# A nanobody against the HigA antidote protein

A phenylalanine sits on a helix of the HigA-family addiction module antidote protein, in a patch that also includes methionines, a glutamate, an arginine and a short loop. This protein, possibly one domain of a larger chain, was the target for a 112-residue nanobody. All structures here are models, and whether a change helped or hurt binding was computed, never tested at the bench.

Target sequence: MLVPPGEVLLEEFLRPMAISQYRLAQAIDVPESRINAIVKGQRAITADTDLRLCRFFGLSEGFWLRMQTSHDLKLTKQALASVLPAIKPLQQI

Starting nanobody: EVQLVESGGGLVQAGGSLRLSCVASGIDVGSYVYAWYRQPPGNERDWVATILRKMTAQADSVKGRFTVSRDNAKNTLYLQMNSLEPEDTATYYCWDVQNQIWGQGTLVTVSS

The two are predicted to dock like this:
Amino acid sequence: MLVPPGEVLLEEFLRPMAISQYRLAQAIDVPESRINAIVKGQRAITADTDLRLCRFFGLSEGFWLRMQTSHDLKLTKQALASVLPAIKPLQQI
Amino acid sequence: EVQLVESGGGLVQAGGSLRLSCVASGIDVGSYVYAWYRQPPGNERDWVATILRKMTAQADSVKGRFTVSRDNAKNTLYLQMNSLEPEDTATYYCWDVQNQIWGQGTLVTVSS
């Protein structure tokens, strides 16, 4: 089961801790619209946002970036299921 | 990559207690965030509890009855379930939120 990083932020962090998107945005000094877009899956989590969230939640830097990258790779691999096998690996050495 | 194995499910009478275990093994164990979810028969998965480092939160429907904890030395997540009700009947899943890995699930049946 593949869960987008914005859904993880909402369902595993904000809701359990009773933190509103508004309160989070204020705490990490970003527009609320950024948090809302991330939660809705309309905006990817970038390095700027990762560092702010990690500082706020006490996580190691890159926590959200790694989750975003893993999600994007898994999703794109599904979309490219017929394309990737047609790409021949480099055969040298 | 991490693997999760749940255990401790079974049949229990209403009002009883049960403790579920979730053992994490492999590479990247020691995630900051784990969760328990449950899937009642014929329904979608529902959130039960989350543990972020040492901070815990539970769904309103289980608050005061269920407690999530972890033992980092054993890479094990626990769900202590007390005062069980027939509505708690479900397959219980642990989730490594950081690595996005689900366990296989363990069935809990609460009889009246």

Numbering runs sequentially along each chain, with no antibody scheme. Each mutant was built on the best design so far, the incumbent, and compared with it. The first incumbent was the starting nanobody, which could not be placed reliably on the target.

## Mutant 1

The change was R to N at position 53, in CDR2, where the arginine had no assignable partner. The mutant ranked about level with the incumbent and was not kept. Its placement was just as uncertain, so trading a long, charged side chain for a short amide revealed little.

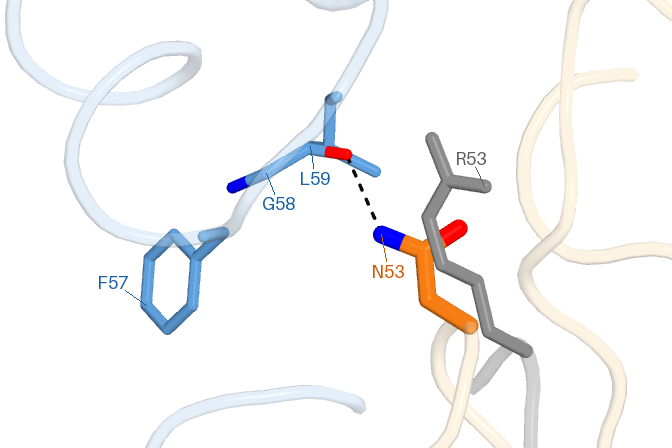
R to N at binder position 53 near target F57, G58 and L59, with the old side chain gray, the new one orange and target residues blue. Each close-up shows one of several predicted models, with close polar atoms joined by dashes; the description keeps to bonds found in a majority of the models.

## Mutant 2

Two CDR3 changes came together, Q to L at position 98 and Q to E at position 100, neither glutamine having known contacts. The pair was predicted to impair binding and was dropped. No dependable pose emerged, and the effects of the added hydrophobe and the added charge could not be separated.

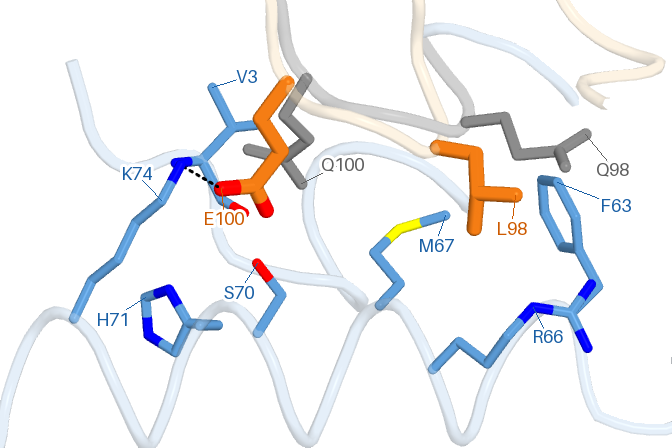
Q to L at binder position 98 and Q to E at position 100, with target residues including V3, F63, R66 and M67.

## Mutant 3

Next came M to L at position 55, a CDR2 methionine with no defined contacts. Predicted affinity was essentially unchanged, and the incumbent stayed. This conservative exchange of hydrophobic side chains left the docking unresolved.

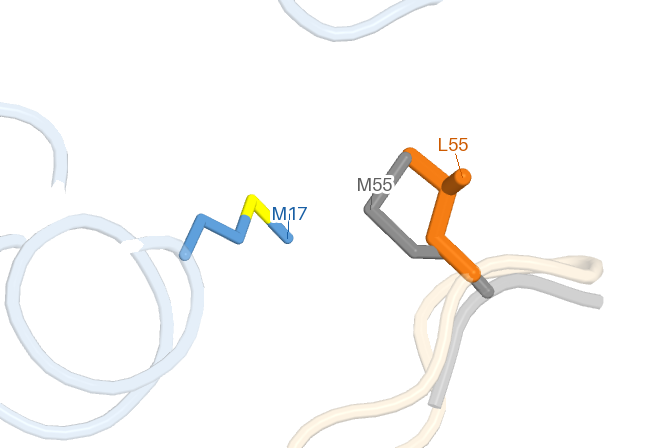
M to L at binder position 55, beside target M17.

## Mutant 4

This mutant combined A to K at position 35, in CDR1, with L to F at position 52, in CDR2. Neither original residue had an established partner. It underperformed in silico and was discarded. Both changes added bulk and one added charge, but without a trustworthy complex neither could be blamed.

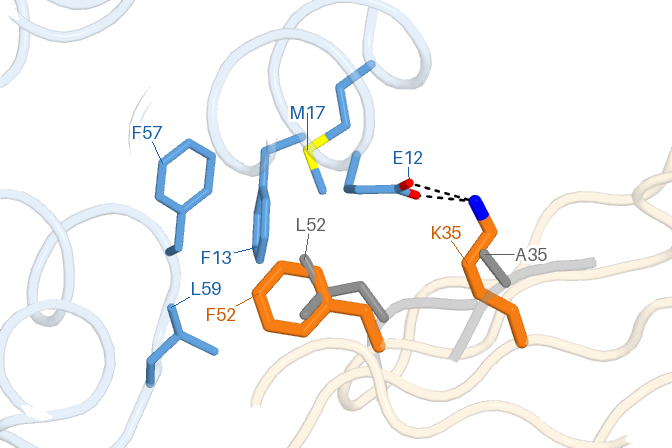
A to K at binder position 35 and L to F at position 52, with target E12, F13, M17, F57 and L59.

## Mutant 5

A single change, L to Y at position 52, replaced the same CDR2 leucine, its contacts still unknown. The ranking hardly moved, and leucine was retained. The aromatic ring brought no evident penalty, though there was no settled interface for it to disturb.

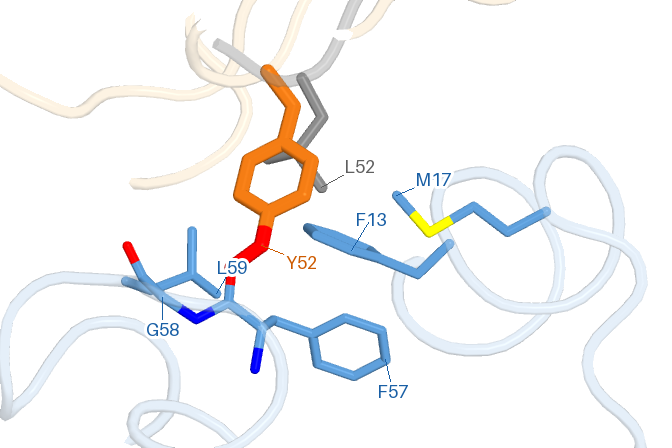
L to Y at binder position 52, with target F13, M17 and the F57 to L59 stretch.

## Mutant 6

The change was M to E at position 55, again with no partner defined for the methionine. Predicted affinity was lower, so the incumbent stood. The binder remained unplaced. Since leucine had been tolerated, the negative charge may have been the problem, but no contacts supported that inference.

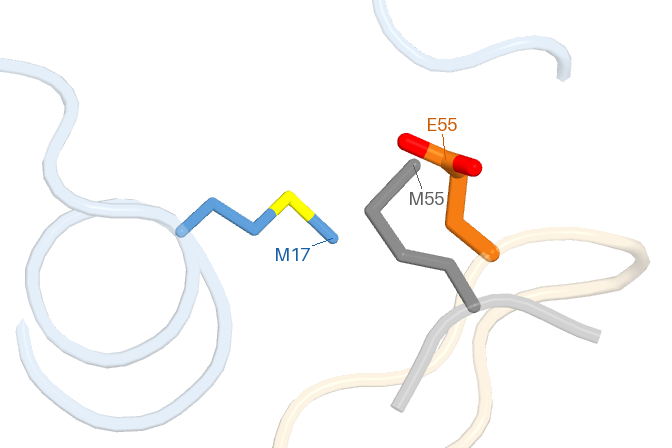
M to E at binder position 55, beside target M17.

## Mutant 7

T to F at position 50, in CDR2, was paired with N to D at position 99, in CDR3. Neither starting residue could be assigned a contact. The mutant ranked worse and was set aside. Its orientation was also undetermined, leaving open whether the ring, the acid or both were responsible.

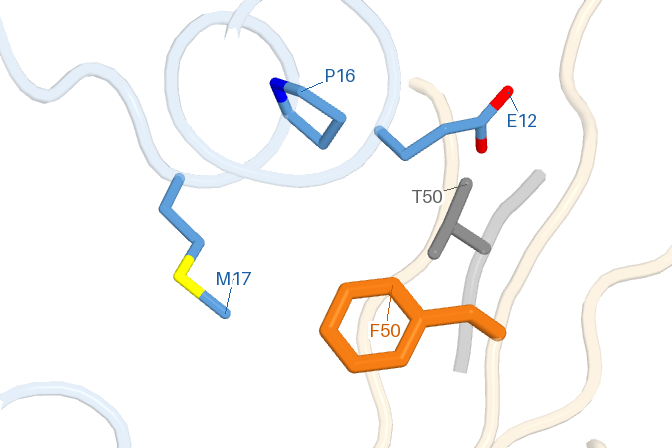
T to F at binder position 50, with target E12, P16 and M17.

## Mutant 8

In CDR1, V to F at position 33 enlarged a small branched residue with no identified partner. The change was predicted to impair binding and was not adopted. Crowding was a plausible cause, although the model was too uncertain to show it.

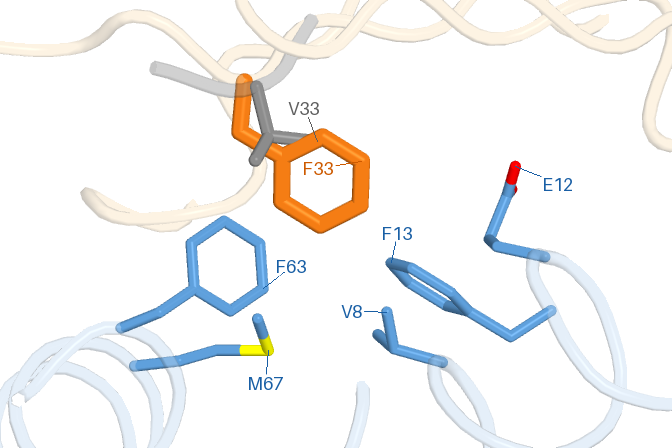
V to F at binder position 33, with the old binder laid onto the new pose near target V8, E12, F13, F63 and M67.

## Mutant 9

The change was Q to F at position 98, in CDR3, where the glutamine's contacts were undefined. The mutant ranked better and became the incumbent.

The nanobody now had a credible pose, with its F98 resting against target F63, R66 and M67. An aromatic ring suits such company, since it can meet another ring, a flexible methionine and the long stem or flat tip of an arginine. It probably supplied a hydrophobic anchor that the polar glutamine could not.

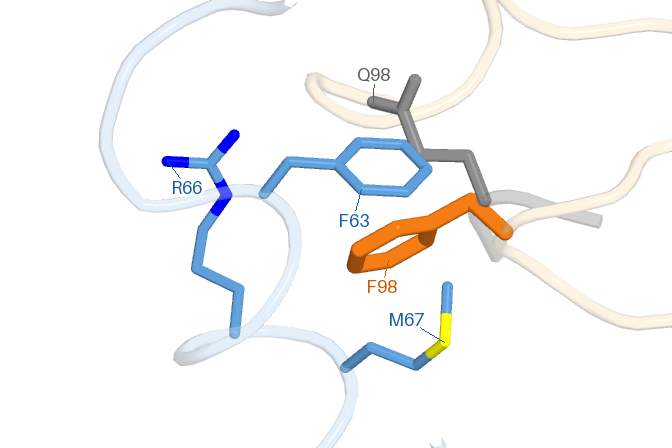
Q to F at binder position 98, with target F63, R66 and M67.

## Mutant 10

K to T at position 54 shortened a CDR2 lysine that made no persistent contact with the target. Predicted binding was much the same, and lysine stayed. Threonine found no regular partner either, suggesting that this side chain mattered little in that pose.

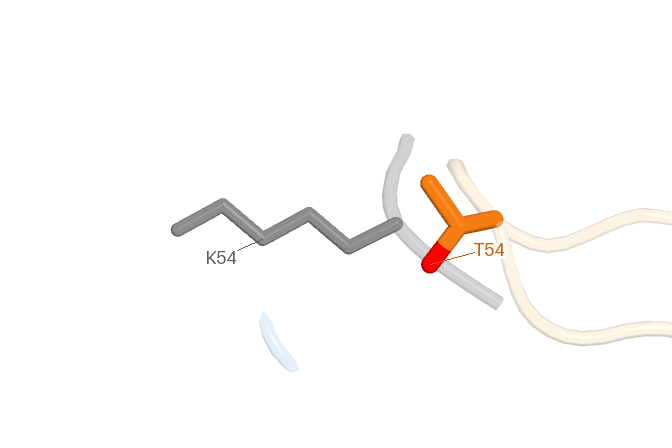
K to T at binder position 54, with no target residue close enough to be drawn.

## Mutant 11

Two CDR2 changes were made, M to N at position 55 and A to Y at position 57. Both original residues touched target M17. The mutant performed on a par with the incumbent in silico and was not carried forward.

Binder N55 lost hold of the target, while binder Y57 maintained the contact with M17. A loss and a gain might have cancelled, or both changes might have been neutral.

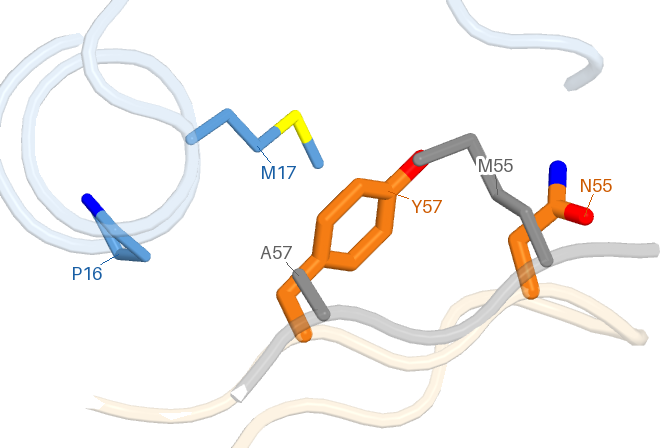
M to N at binder position 55 and A to Y at position 57, with target P16 and M17.

## Mutant 12

F to W at position 98 enlarged the ring lying against target F63, R66 and M67. The modelled interface deteriorated, and phenylalanine was kept. With tryptophan the binder could no longer be placed reliably. Aromatic character alone was apparently insufficient, and the indole may have been too large or awkwardly shaped.

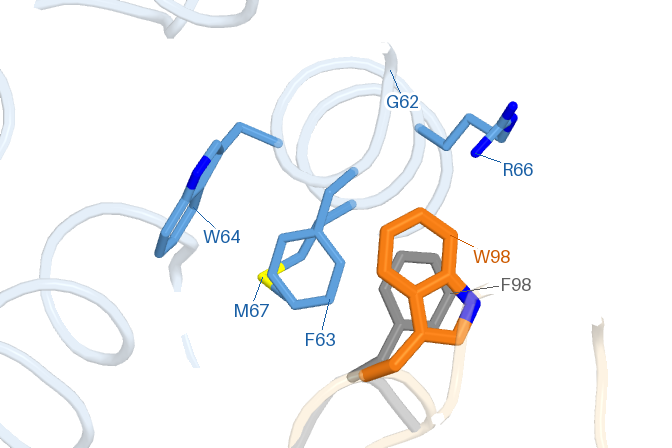
F to W at binder position 98, with target G62, F63, W64, R66 and M67.

## Mutant 13

V to L at position 29 lengthened a CDR1 side chain that leaned on target R66. Predicted affinity fell, so valine remained.

Leucine made no lasting contact, while CDR2 gained several: binder L52 met target L59, binder A57 met target P16, and binder R53 hydrogen-bonded to the backbone of target G58. The binder may have shifted, but these contacts did not clearly explain the decline.

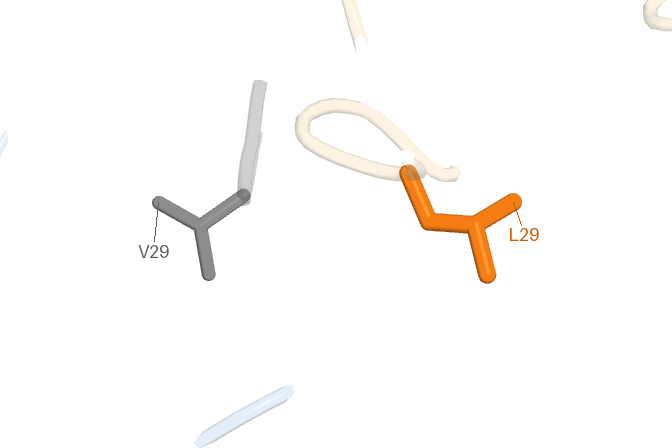
V to L at binder position 29, with the old binder laid onto the new pose and no target residue near enough to be drawn.

## Mutant 14

Y to S at position 32 removed a CDR1 ring that touched target L59, S60 and F63 and hydrogen-bonded to the S60 backbone. The ranking was about the same, and the incumbent was retained.

Serine kept none of those contacts. Binder L52 also left target F13, and binder M55 left target M17, while binder R53 gained a main-chain hydrogen bond with target G58. The contacts did not explain why so much could be lost so cheaply.

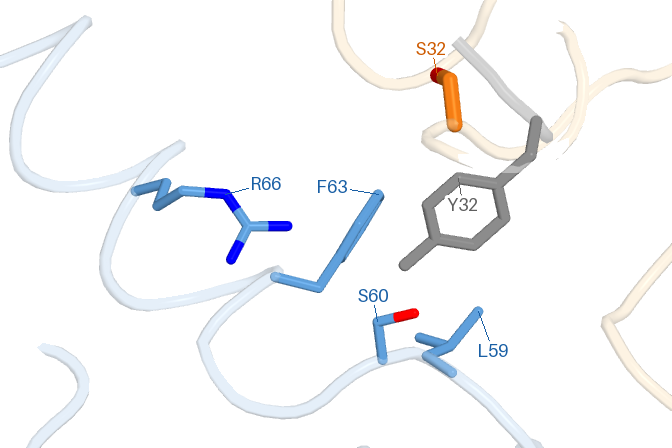
Y to S at binder position 32, with target L59, S60, F63 and R66.

## Mutant 15

V to A at position 33, in CDR1, accompanied R to P at position 53, in CDR2. The valine had touched target F13 and F63, and the arginine had hydrogen-bonded to target S60. The mutant outperformed the incumbent in silico and replaced it, carrying both changes forward.

Binder A33 kept only target F63, and binder P53 lay against target L59. Binder M55 moved from target M17 to F57, and binder Q100 lost a hydrogen bond to the backbone of target V3. Alanine may have allowed a closer approach, consistent with phenylalanine's poor showing at that position. Proline may have stiffened CDR2 while offering the target's leucine a nonpolar surface. Neither was tested alone, so the credit belonged to the pair.

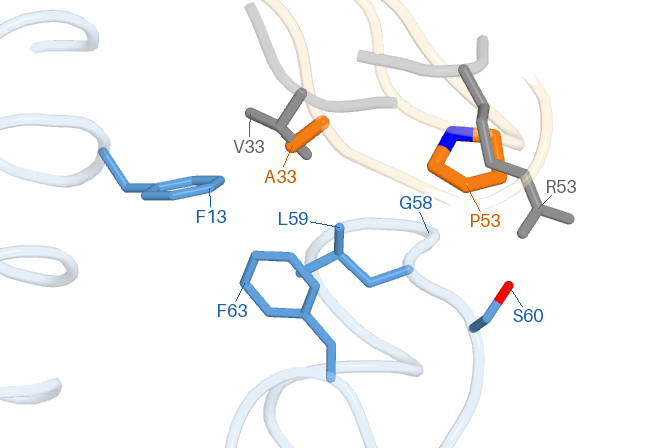
V to A at binder position 33 and R to P at position 53, with target F13, G58, L59, S60 and F63.

## Mutant 16

A to Y at position 57 was now made alone, replacing a CDR2 alanine that touched target M17. The modelled interface improved, and this mutant became the incumbent.

Binder Y57 kept M17 and added a hydrogen bond to the backbone of target F57. Binder L52 gained target G58, although binder Y32, T50 and M55 lost target F63, M17 and F57, respectively. Tyrosine probably helped by combining a ring for the methionine with a hydroxyl able to reach the main chain. That bond had been absent in mutant 11, where positions 33, 53 and 55 differed, so the benefit seemed to depend on context.

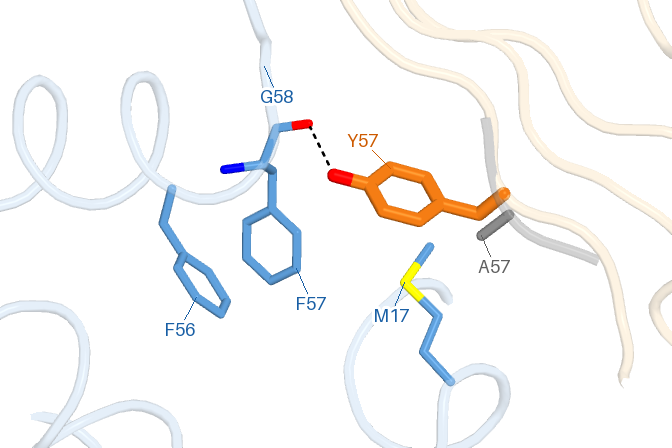
A to Y at binder position 57, with target M17, F56, F57 and G58.

## Mutant 17

Y to H at position 57 was combined with F to M at position 98. The tyrosine had engaged target M17 and the backbone of target F57, and the phenylalanine had met target F63, R66 and M67. Predicted affinity was far lower, and both changes were rejected.

Binder H57 touched target P16 and M17, its hydrogen bond now going to the P16 backbone, and binder M98 lacked the contact with target M67. Binder W47 lost target M17, and binder L52 lost target G58 and L59. Binder Y32 gained target F63 and a hydrogen bond to R66, and binder Y37 bonded to target E12, apparently without compensating. Looser hydrophobic packing was a likely cause, though either change could have driven it.

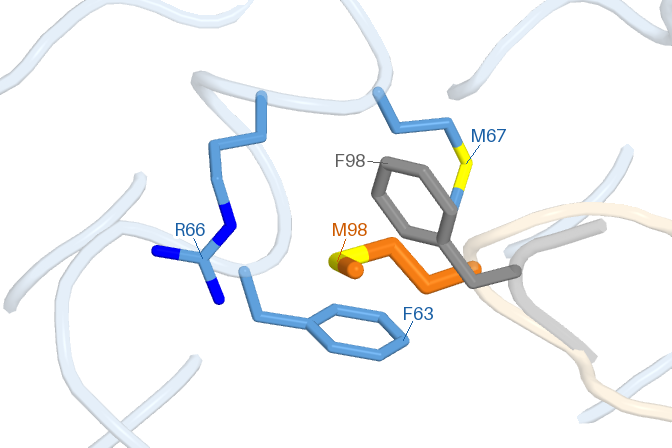
F to M at binder position 98, with target F63, R66 and M67.

## Mutant 18

L to W at position 52 replaced a CDR2 leucine nestled among target F13, F57, G58 and L59. The mutant ranked far worse, and leucine stayed. The pose became unreliable, suggesting that the indole could not fit this enclosed spot. Tyrosine's earlier neutrality was no contradiction, since that binder had no defined fit to lose.

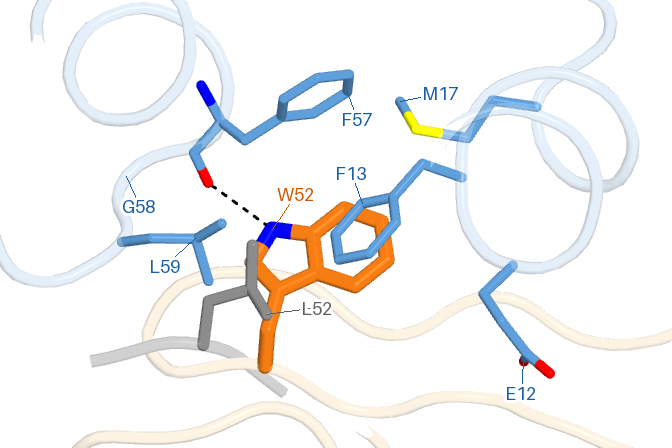
L to W at binder position 52, with target E12, F13, M17, F57, G58 and L59.

## Mutant 19

P to V at position 53 came with F to M at position 98. The proline had rested on target L59, and the phenylalanine on target F63, R66 and M67. The pair was predicted to impair binding severely, leaving the incumbent in place.

Binder V53 touched target G58 instead, while binder M98 kept all of the ring's partners. Binder W47 again lost target M17, and binder L52 lost target G58 and L59, as binder Y37 and Q100 gained hydrogen bonds to target E12 and the V3 backbone. The resemblance to mutant 17 cast suspicion on the shared methionine, but that change was never isolated, and losing proline's rigidity may also have mattered.

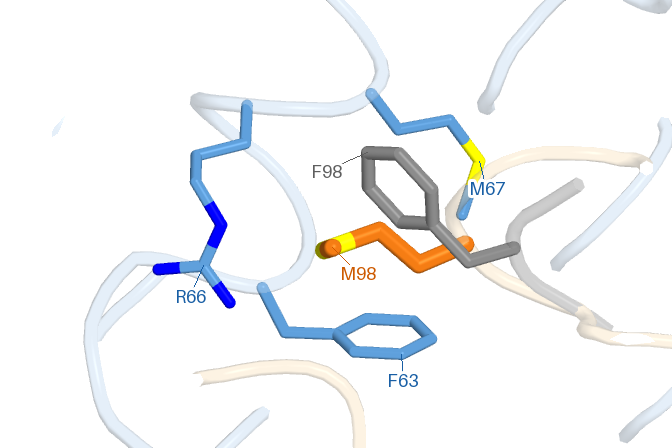
F to M at binder position 98, shown against target F63, R66 and M67.

## What the target wants from a binder

The best design was mutant 16, carrying V to A at position 33, R to P at position 53, A to Y at position 57 and Q to F at position 98. It ranked far better than the starting nanobody, with moderate confidence in its predicted interface.

Final nanobody: EVQLVESGGGLVQAGGSLRLSCVASGIDVGSYAYAWYRQPPGNERDWVATILPKMTYQADSVKGRFTVSRDNAKNTLYLQMNSLEPEDTATYYCWDVFNQIWGQGTLVTVSS

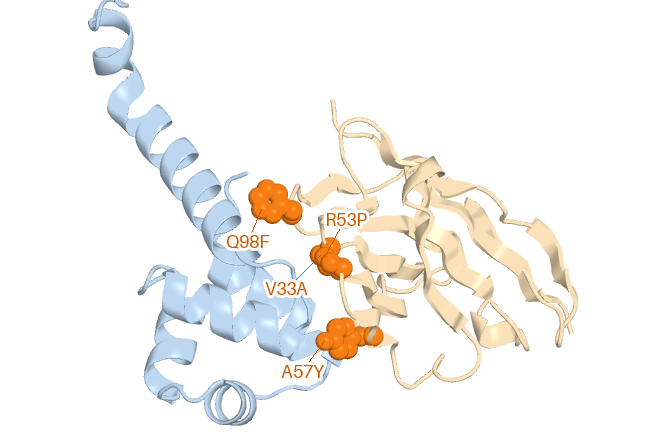
The whole final complex, with the target pale blue, the binder pale orange and side chains differing from the start as orange spheres.

The predictions favored a largely hydrophobic interface with closely fitted side chains. In CDR3, they favored phenylalanine at binder position 98 against target F63, R66 and M67. In CDR2, they favored leucine at position 52 among target F13, F57, G58 and L59, and tyrosine at position 57 to cover target M17 and bond to the backbone of target F57. Small A33 beside target F63 and rigid P53 beside target L59 were favored as a pair.

Other binder residues completed the modelled interface, though their individual worth was not established. Framework W47 covered target P16 and M17, and V97 met target F13. K54 and M55 touched target G58, the lysine also through a main-chain hydrogen bond. W95 and Q100 hydrogen-bonded to target E12, and Q100 also touched target V3.

The predictions argued against tryptophan at binder positions 52 and 98 and leucine at 29, and more tentatively against phenylalanine at 33, glutamate at 55 and methionine at 98. They favored preserving the snug nonpolar fit over gaining hydrogen bonds at its expense.